Fitting a nanobody to the strands of a DUF4911 protein

A site built mostly from beta strands poses a mixed chemical problem: exposed backbone needs hydrogen-bond partners, greasy side chains need cover, and the charges among them need water or an opposite charge. Here that surface belongs to a DUF4911 domain-containing protein from Capnocytophaga canimorsus, and the binder is a 126-residue nanobody. Every complex is a computed model, so all outcomes are predictions, not measurements.

Target sequence: MFWFRNYFEWNKMGFLIKINSFFGKNYMVSDIQTIVFQSYGFKIIKNNGNEKTFCLKHITAESKQRLFDILKSYKGITFISAE

Starting nanobody: AVQLQASGGGFVQPGGSLRLSCAASGFLSSNDVLGWFRQAPGKEREFVSAINWGSGTRYYADSVKGRFTISRDNSKNTVYLQMNSLRAEDTATYYCARKGNSGLFGLILPSGYDVWGQGTQVTVSS

Predicted structure:
Amino acid sequence: MFWFRNYFEWNKMGFLIKINSFFGKNYMVSDIQTIVFQSYGFKIIKNNGNEKTFCLKHITAESKQRLFDILKSYKGITFISAE
Amino acid sequence: AVQLQASGGGFVQPGGSLRLSCAASGFLSSNDVLGWFRQAPGKEREFVSAINWGSGTRYYADSVKGRFTISRDNSKNTVYLQMNSLRAEDTATYYCARKGNSGLFGLILPSGYDVWGQGTQVTVSS
């Protein structure tokens, strides 16, 4: 179904991401404190403490790497890895 | 309460290695997080790595991942930071700190930590 497809759109100010969900999530880069990369996905932690986890188990390694490269291009976000 | 003692700093050439130790006196609970921060002259204190004392989950700043390894020894109440492939930009005073909860909010912020050790100097220069 078109409405359940994964997609990622971005510009300098933020991004829209939809992974295995009915609706996409919008993020302003200025609202994000930390992105935590995990073995099966990543977690976004906002400055207000809100958290959202994105599972990428079913995403190709190429698409996952492209997504991570784009996220890491943003300034003002701290990137960490959990192991 | 808990007190922290960091040690193991020194002078090393680029590409070299050092191991920092953070010995805790007092009780560490399974919800405690022990973190390493560093501060270079003229810069703000920045997050390096952390370990959840209970779960053993390890966290790394992107700039040190693959080069630094955090570990713990429960019998010695000690956390270690193994620093390999050191670069000039790793030169800083390194601080060990304790966060009294396992939540991720505040993990990378010095203000999220309520106990601080004295710093140990790491200098990477040719």

Numbering runs sequentially along each chain, without an antibody scheme. Initially, binder Arg58, Tyr60 and Asp62 pair backbones with target Glu83, Ser81 and Phe79, while the binder's CDR3 loop supplies hydrophobic Leu104, Phe105 and Ile108. All mutations are in the binder. Each mutant is made from, and compared with, the best design so far, called the template.

1. What does G106Y do in CDR3? Prediction: the modelled interface improves. Glycine only grazes target Gln33, and tyrosine finds no lasting partner, but neighbouring binder Phe105 gains a backbone hydrogen bond to Gln33. Replacing flexible glycine may steady the loop. This mutant becomes the template.

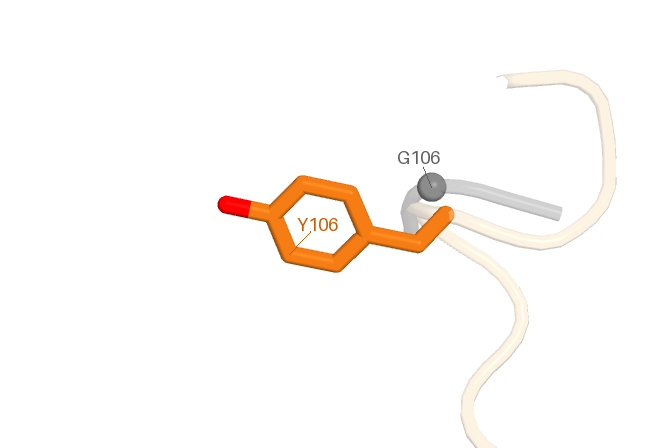
G106Y, with no target residue near enough to draw; close-ups show old side chains in gray, new ones in orange and target residues in blue. Dashes in these pictures mark polar contacts in a single prediction; a bond that most other predictions lack is treated as absent in the text.

2. How do S102D and I108P fare in the same loop? Prediction: computed binding goes up. Position 102 stays off the target. Pro108 keeps isoleucine's contacts with target Thr78 and Ile80 but drops Gln33. Binder Tyr59 and Leu107 gain contact with target Ile80, and binder Phe105 takes over target Ile45 from Leu104. Proline's rigidity may reshape the loop, though neither mutation is tested alone. Both carry forward.

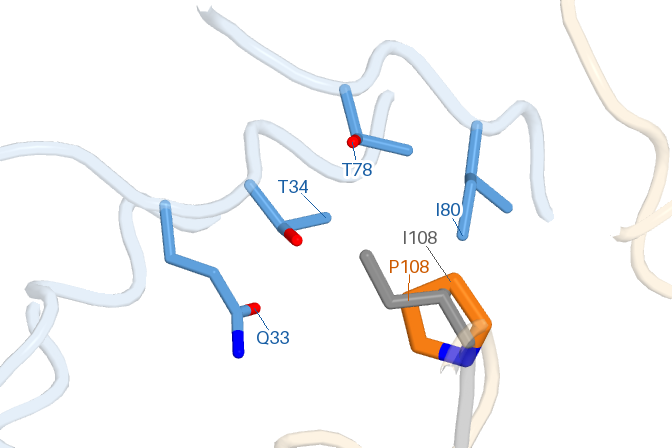
I108P beside target Gln33, Thr34, Thr78 and Ile80.

3. What about Y59K in CDR2 with L104I in CDR3? Prediction: the modelled interface deteriorates sharply. In the template, Tyr59 rests on target Ile80 and Ala82, and Leu104 on target Val36 and Lys43. The mutant cannot be placed reliably. A charge on a nonpolar patch, altered side-chain branching, or both could be responsible.

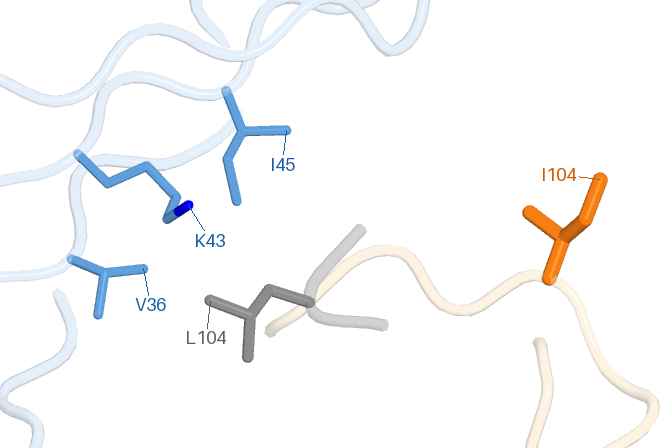
L104I laid onto the template's pose, near target Val36, Lys43 and Ile45.

4. What follows from R58I with F105T? Prediction: binding is far less likely, by the model. The template's Arg58 forms a salt bridge with target Glu83, while its Phe105 lies against target Gln33, Ile45, Asn47 and Gly49. Removing both charge and ring leaves no dependable pose.

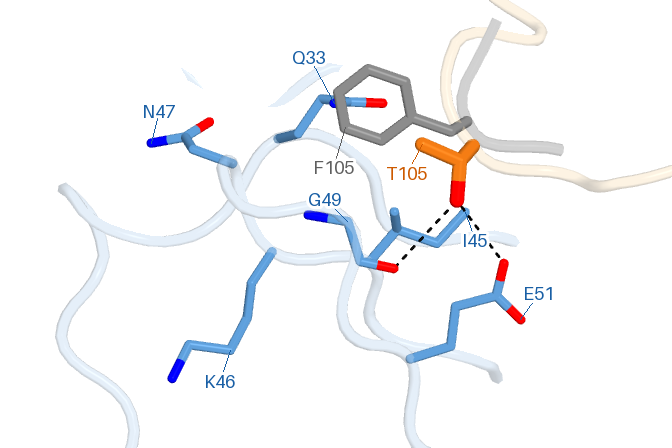
F105T with target Gln33, Ile45, Asn47 and Gly49.

5. How does R58H combine with L104G? Prediction: computed binding falls steeply, and the arrangement becomes uncertain. Histidine is shorter than arginine and mostly neutral, and glycine has no side chain to cover target Val36 and Lys43. Either change could matter.

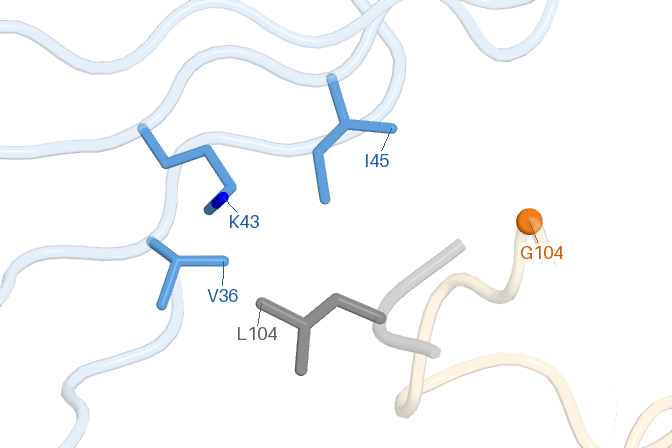
L104G superimposed on the template's pose, by target Val36, Lys43 and Ile45.

6. What happens with Y59W and F105S? Prediction: the pair is expected to hurt badly. No convincing complex emerges. Tryptophan may crowd tyrosine's place on target Ile80 and Ala82, while small, polar serine probably cannot cover target Ile45 as phenylalanine does.

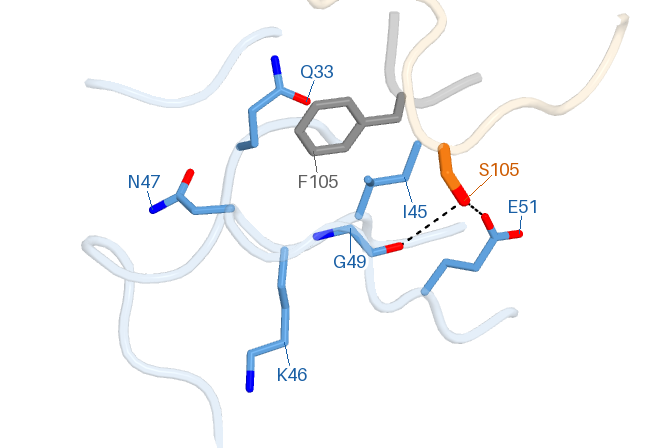
F105S near target Gln33, Ile45, Asn47 and Gly49.

7. What do N31D in CDR1 and P108V in CDR3 bring? Prediction: computed binding goes down. Position 31 remains out of contact. Valine reaches target Thr78 and Ile80 as proline does, but binder Tyr59 and Leu107 lose Ile80. Together with mutant 2, this suggests that proline helps position other binder residues.

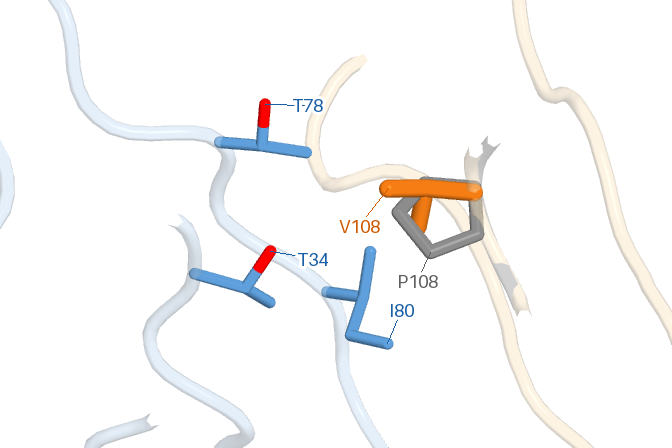
P108V alongside target Thr34, Thr78 and Ile80.

8. What does L104F do alone? Prediction: the modelled interface deteriorates greatly, with no trustworthy pose. Phenylalanine is hydrophobic like leucine, but larger and flat, so the spot against target Val36 and Lys43 seems to select for shape.

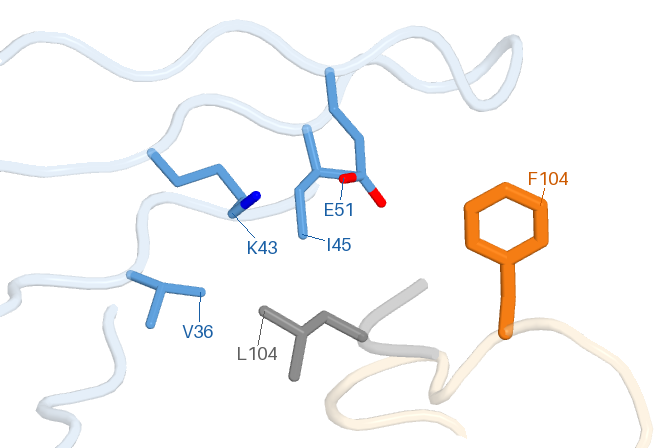
L104F overlaid on the template's pose, with target Val36, Lys43, Ile45 and Glu51.

9. And L104G with F105M? Prediction: the model makes binding much less likely and settles on no clear placement. Glycine removes the side chain facing target Val36 and Lys43, while methionine replaces the ring over target Ile45 with a flexible chain. Their effects cannot be separated.

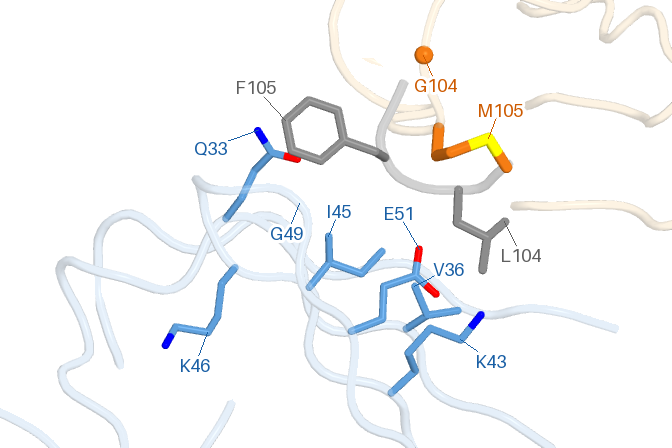
L104G and F105M amid target Gln33, Val36, Lys43, Ile45 and Gly49.

10. Does L109N change anything? Prediction: it is expected to hurt. Leucine just brushes target Gln33, and asparagine makes no persistent contact. So small a difference hardly explains the result.

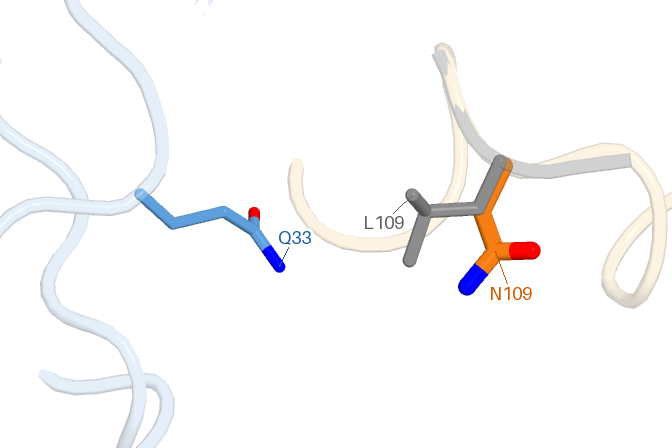
L109N next to target Gln33.

11. What if F105N accompanies L109N? Prediction: computed binding drops a long way. Asn105 merely skims target Ile45, Gly49 and Glu51, and the backbone hydrogen bond to target Gln33 disappears. Asn109 again holds nothing. The decline exceeds that of L109N alone, pointing to the missing ring.

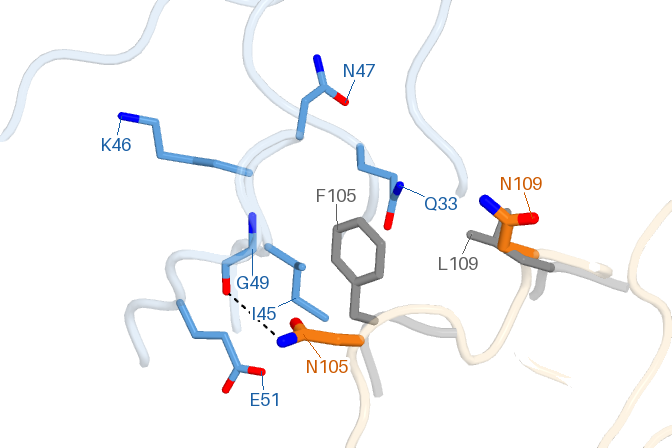
F105N and L109N with target Gln33, Ile45, Gly49 and Glu51.

12. How do T57Y and R58W fare in CDR2? Prediction: the mutant is far less likely to bind, by the model, and its position is unresolved. The template's Thr57 lightly touches target Glu83, which its Arg58 holds by backbone and charge. Two bulky rings may disturb that strand pairing.

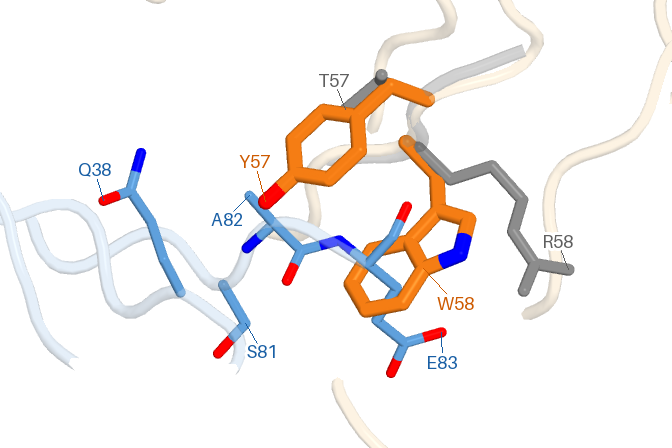
T57Y and R58W laid onto the template's pose, near target Gln38, Ser81, Ala82 and Glu83.

13. What comes of F105W? Prediction: the modelled interface deteriorates. Tryptophan keeps the backbone bond to target Gln33 and the packing on Gln33, Ile45 and Gly49. It adds hydrogen bonds to target Gln33 and the Lys46 backbone, but loses Asn47. New hydrogen bonds need not pay, since they replace bonds to water, and the larger ring may fit less well.

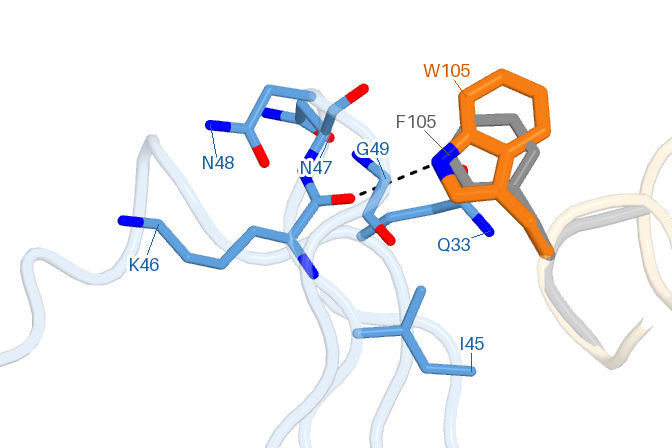
F105W among target Gln33, Ile45, Lys46, Asn47 and Gly49.

14. What is the effect of R58K? Prediction: computed binding is about unchanged. Lysine retains the backbone pairing with target Glu83 but not the salt bridge, suggesting that the bridge is dispensable, at least while the positive charge remains. The template keeps arginine.

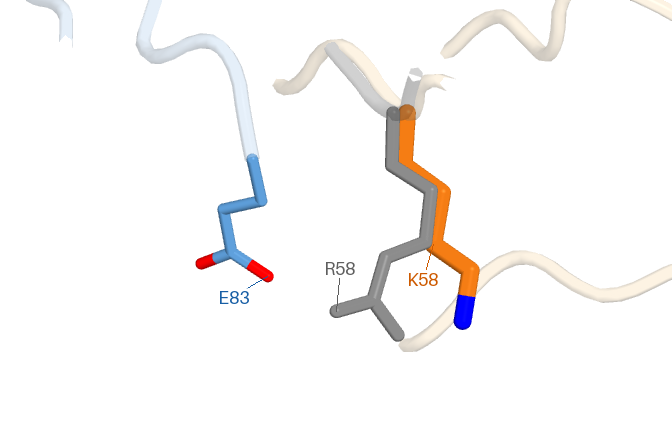
R58K beside target Glu83.

15. And Y59F by itself? Prediction: modelled binding is much weaker, with no reliable pose. Only a hydroxyl is removed from the ring lying on target Ile80 and Ala82. Tyr59 shows no hydrogen bond to the target, so the contacts leave this unexplained.

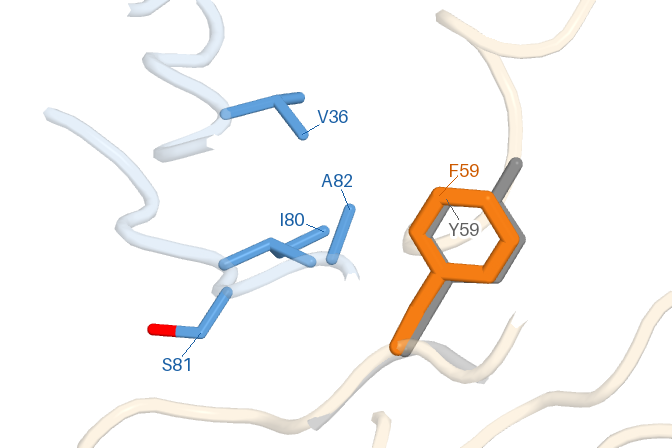
Y59F superimposed on the template's pose, by target Val36, Ile80, Ser81 and Ala82.

16. How do R58K and Y59F behave together? Prediction: they are expected to hurt severely. The template's contacts with target Ile80, Ala82 and Glu83 give way to an uncertain complex. The single mutants implicate Y59F.

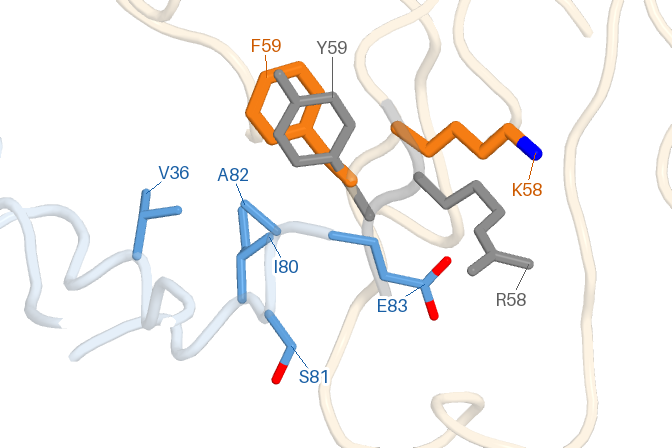
R58K and Y59F with target Val36, Ile80, Ser81, Ala82 and Glu83.

17. What about T57Y with R58S? Prediction: computed binding plunges, and no firm pose replaces the pairing with target Glu83. Tyr57 now fares poorly beside both a large and a small neighbour, but both mutants also lose the charge at 58, so the cause stays open.

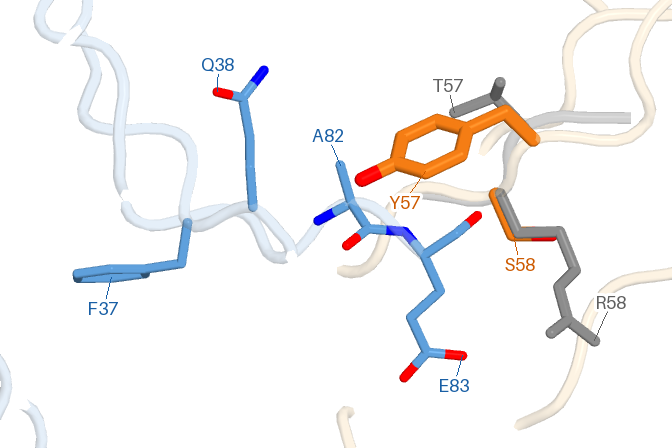
T57Y and R58S overlaid on the template's pose, near target Phe37, Gln38, Ala82 and Glu83.

18. What do N31S and G103S do? Prediction: modelled binding is stronger. Neither position touches the target steadily, before or after, so contacts offer no explanation. Ser103 might restrain CDR3, but neither mutation is isolated. Both enter the template.

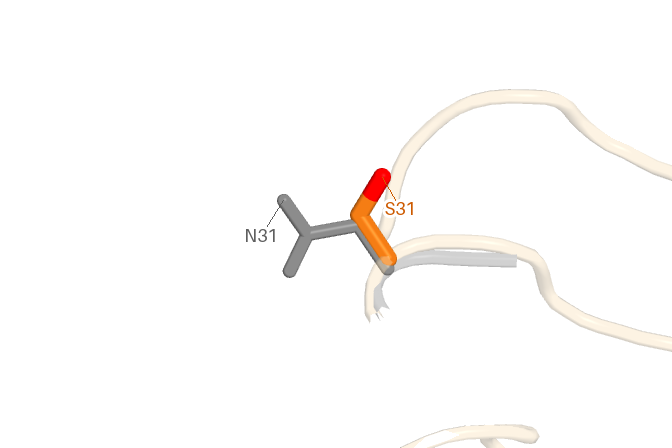
N31S, with no target residue within drawing range.

19. How does this template respond to Y59F with F105S? Prediction: the modelled interface deteriorates. Phe59 still lies on target Ile80 and Ala82, but Ser105 only grazes the ring's former site and loses its backbone bond to target Gln33. Binder Tyr106 picks up that bond, while binder Leu104 and Pro108 gain target Ile45 and Thr34, respectively. However, binder Asp62 releases target Phe79, and binder Leu107 leaves target Ile80, suggesting a shift across the interface.

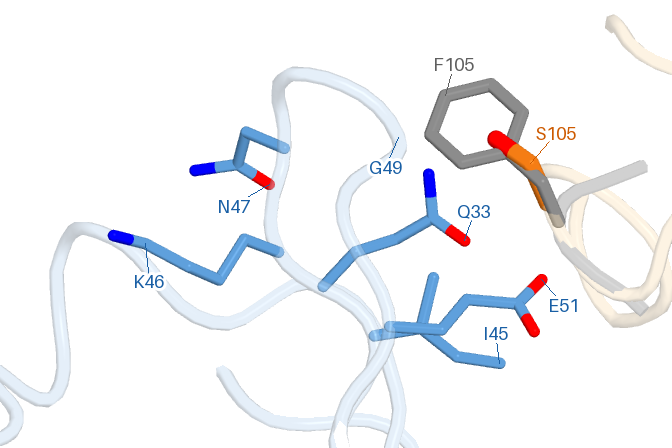
F105S beside target Gln33, Ile45, Gly49 and Glu51.

The best design is mutant 18, carrying N31S, S102D, G103S, G106Y and I108P. Its predicted binding is far stronger than the starting nanobody's, and its interface is modelled with confidence.

Final nanobody: AVQLQASGGGFVQPGGSLRLSCAASGFLSSSDVLGWFRQAPGKEREFVSAINWGSGTRYYADSVKGRFTISRDNSKNTVYLQMNSLRAEDTATYYCARKGNDSLFYLPLPSGYDVWGQGTQVTVSS

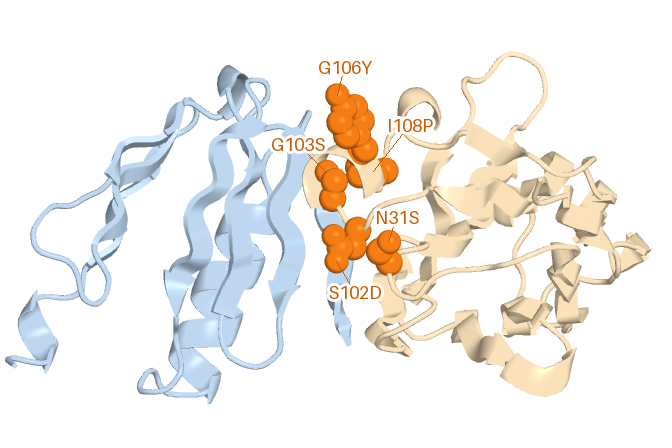
The final complex, with the target pale blue, the binder pale orange and side chains that differ from the start as orange spheres.

For this target, the predictions favor backbone pairing flanked by closely fitted hydrophobic side chains. Binder Arg58, Tyr60 and Asp62 pair with the target's terminal strand, and lysine also serves at 58. Binder Asp62 and Lys65 add salt bridges to target Lys72 and Glu83, while binder Phe47, Tyr59, Leu107 and Pro108 gather around target Ile80. Every predicted gain includes a mutation that could stiffen CDR3, although only G106Y is tested alone.

At the contact positions, the models prefer tyrosine at binder position 59, leucine at 104, phenylalanine at 105, proline at 108 and leucine at 109. They argue against small polar residues at 105, larger rings at 104 or 105, asparagine at 109, and removing the hydroxyl of Tyr59.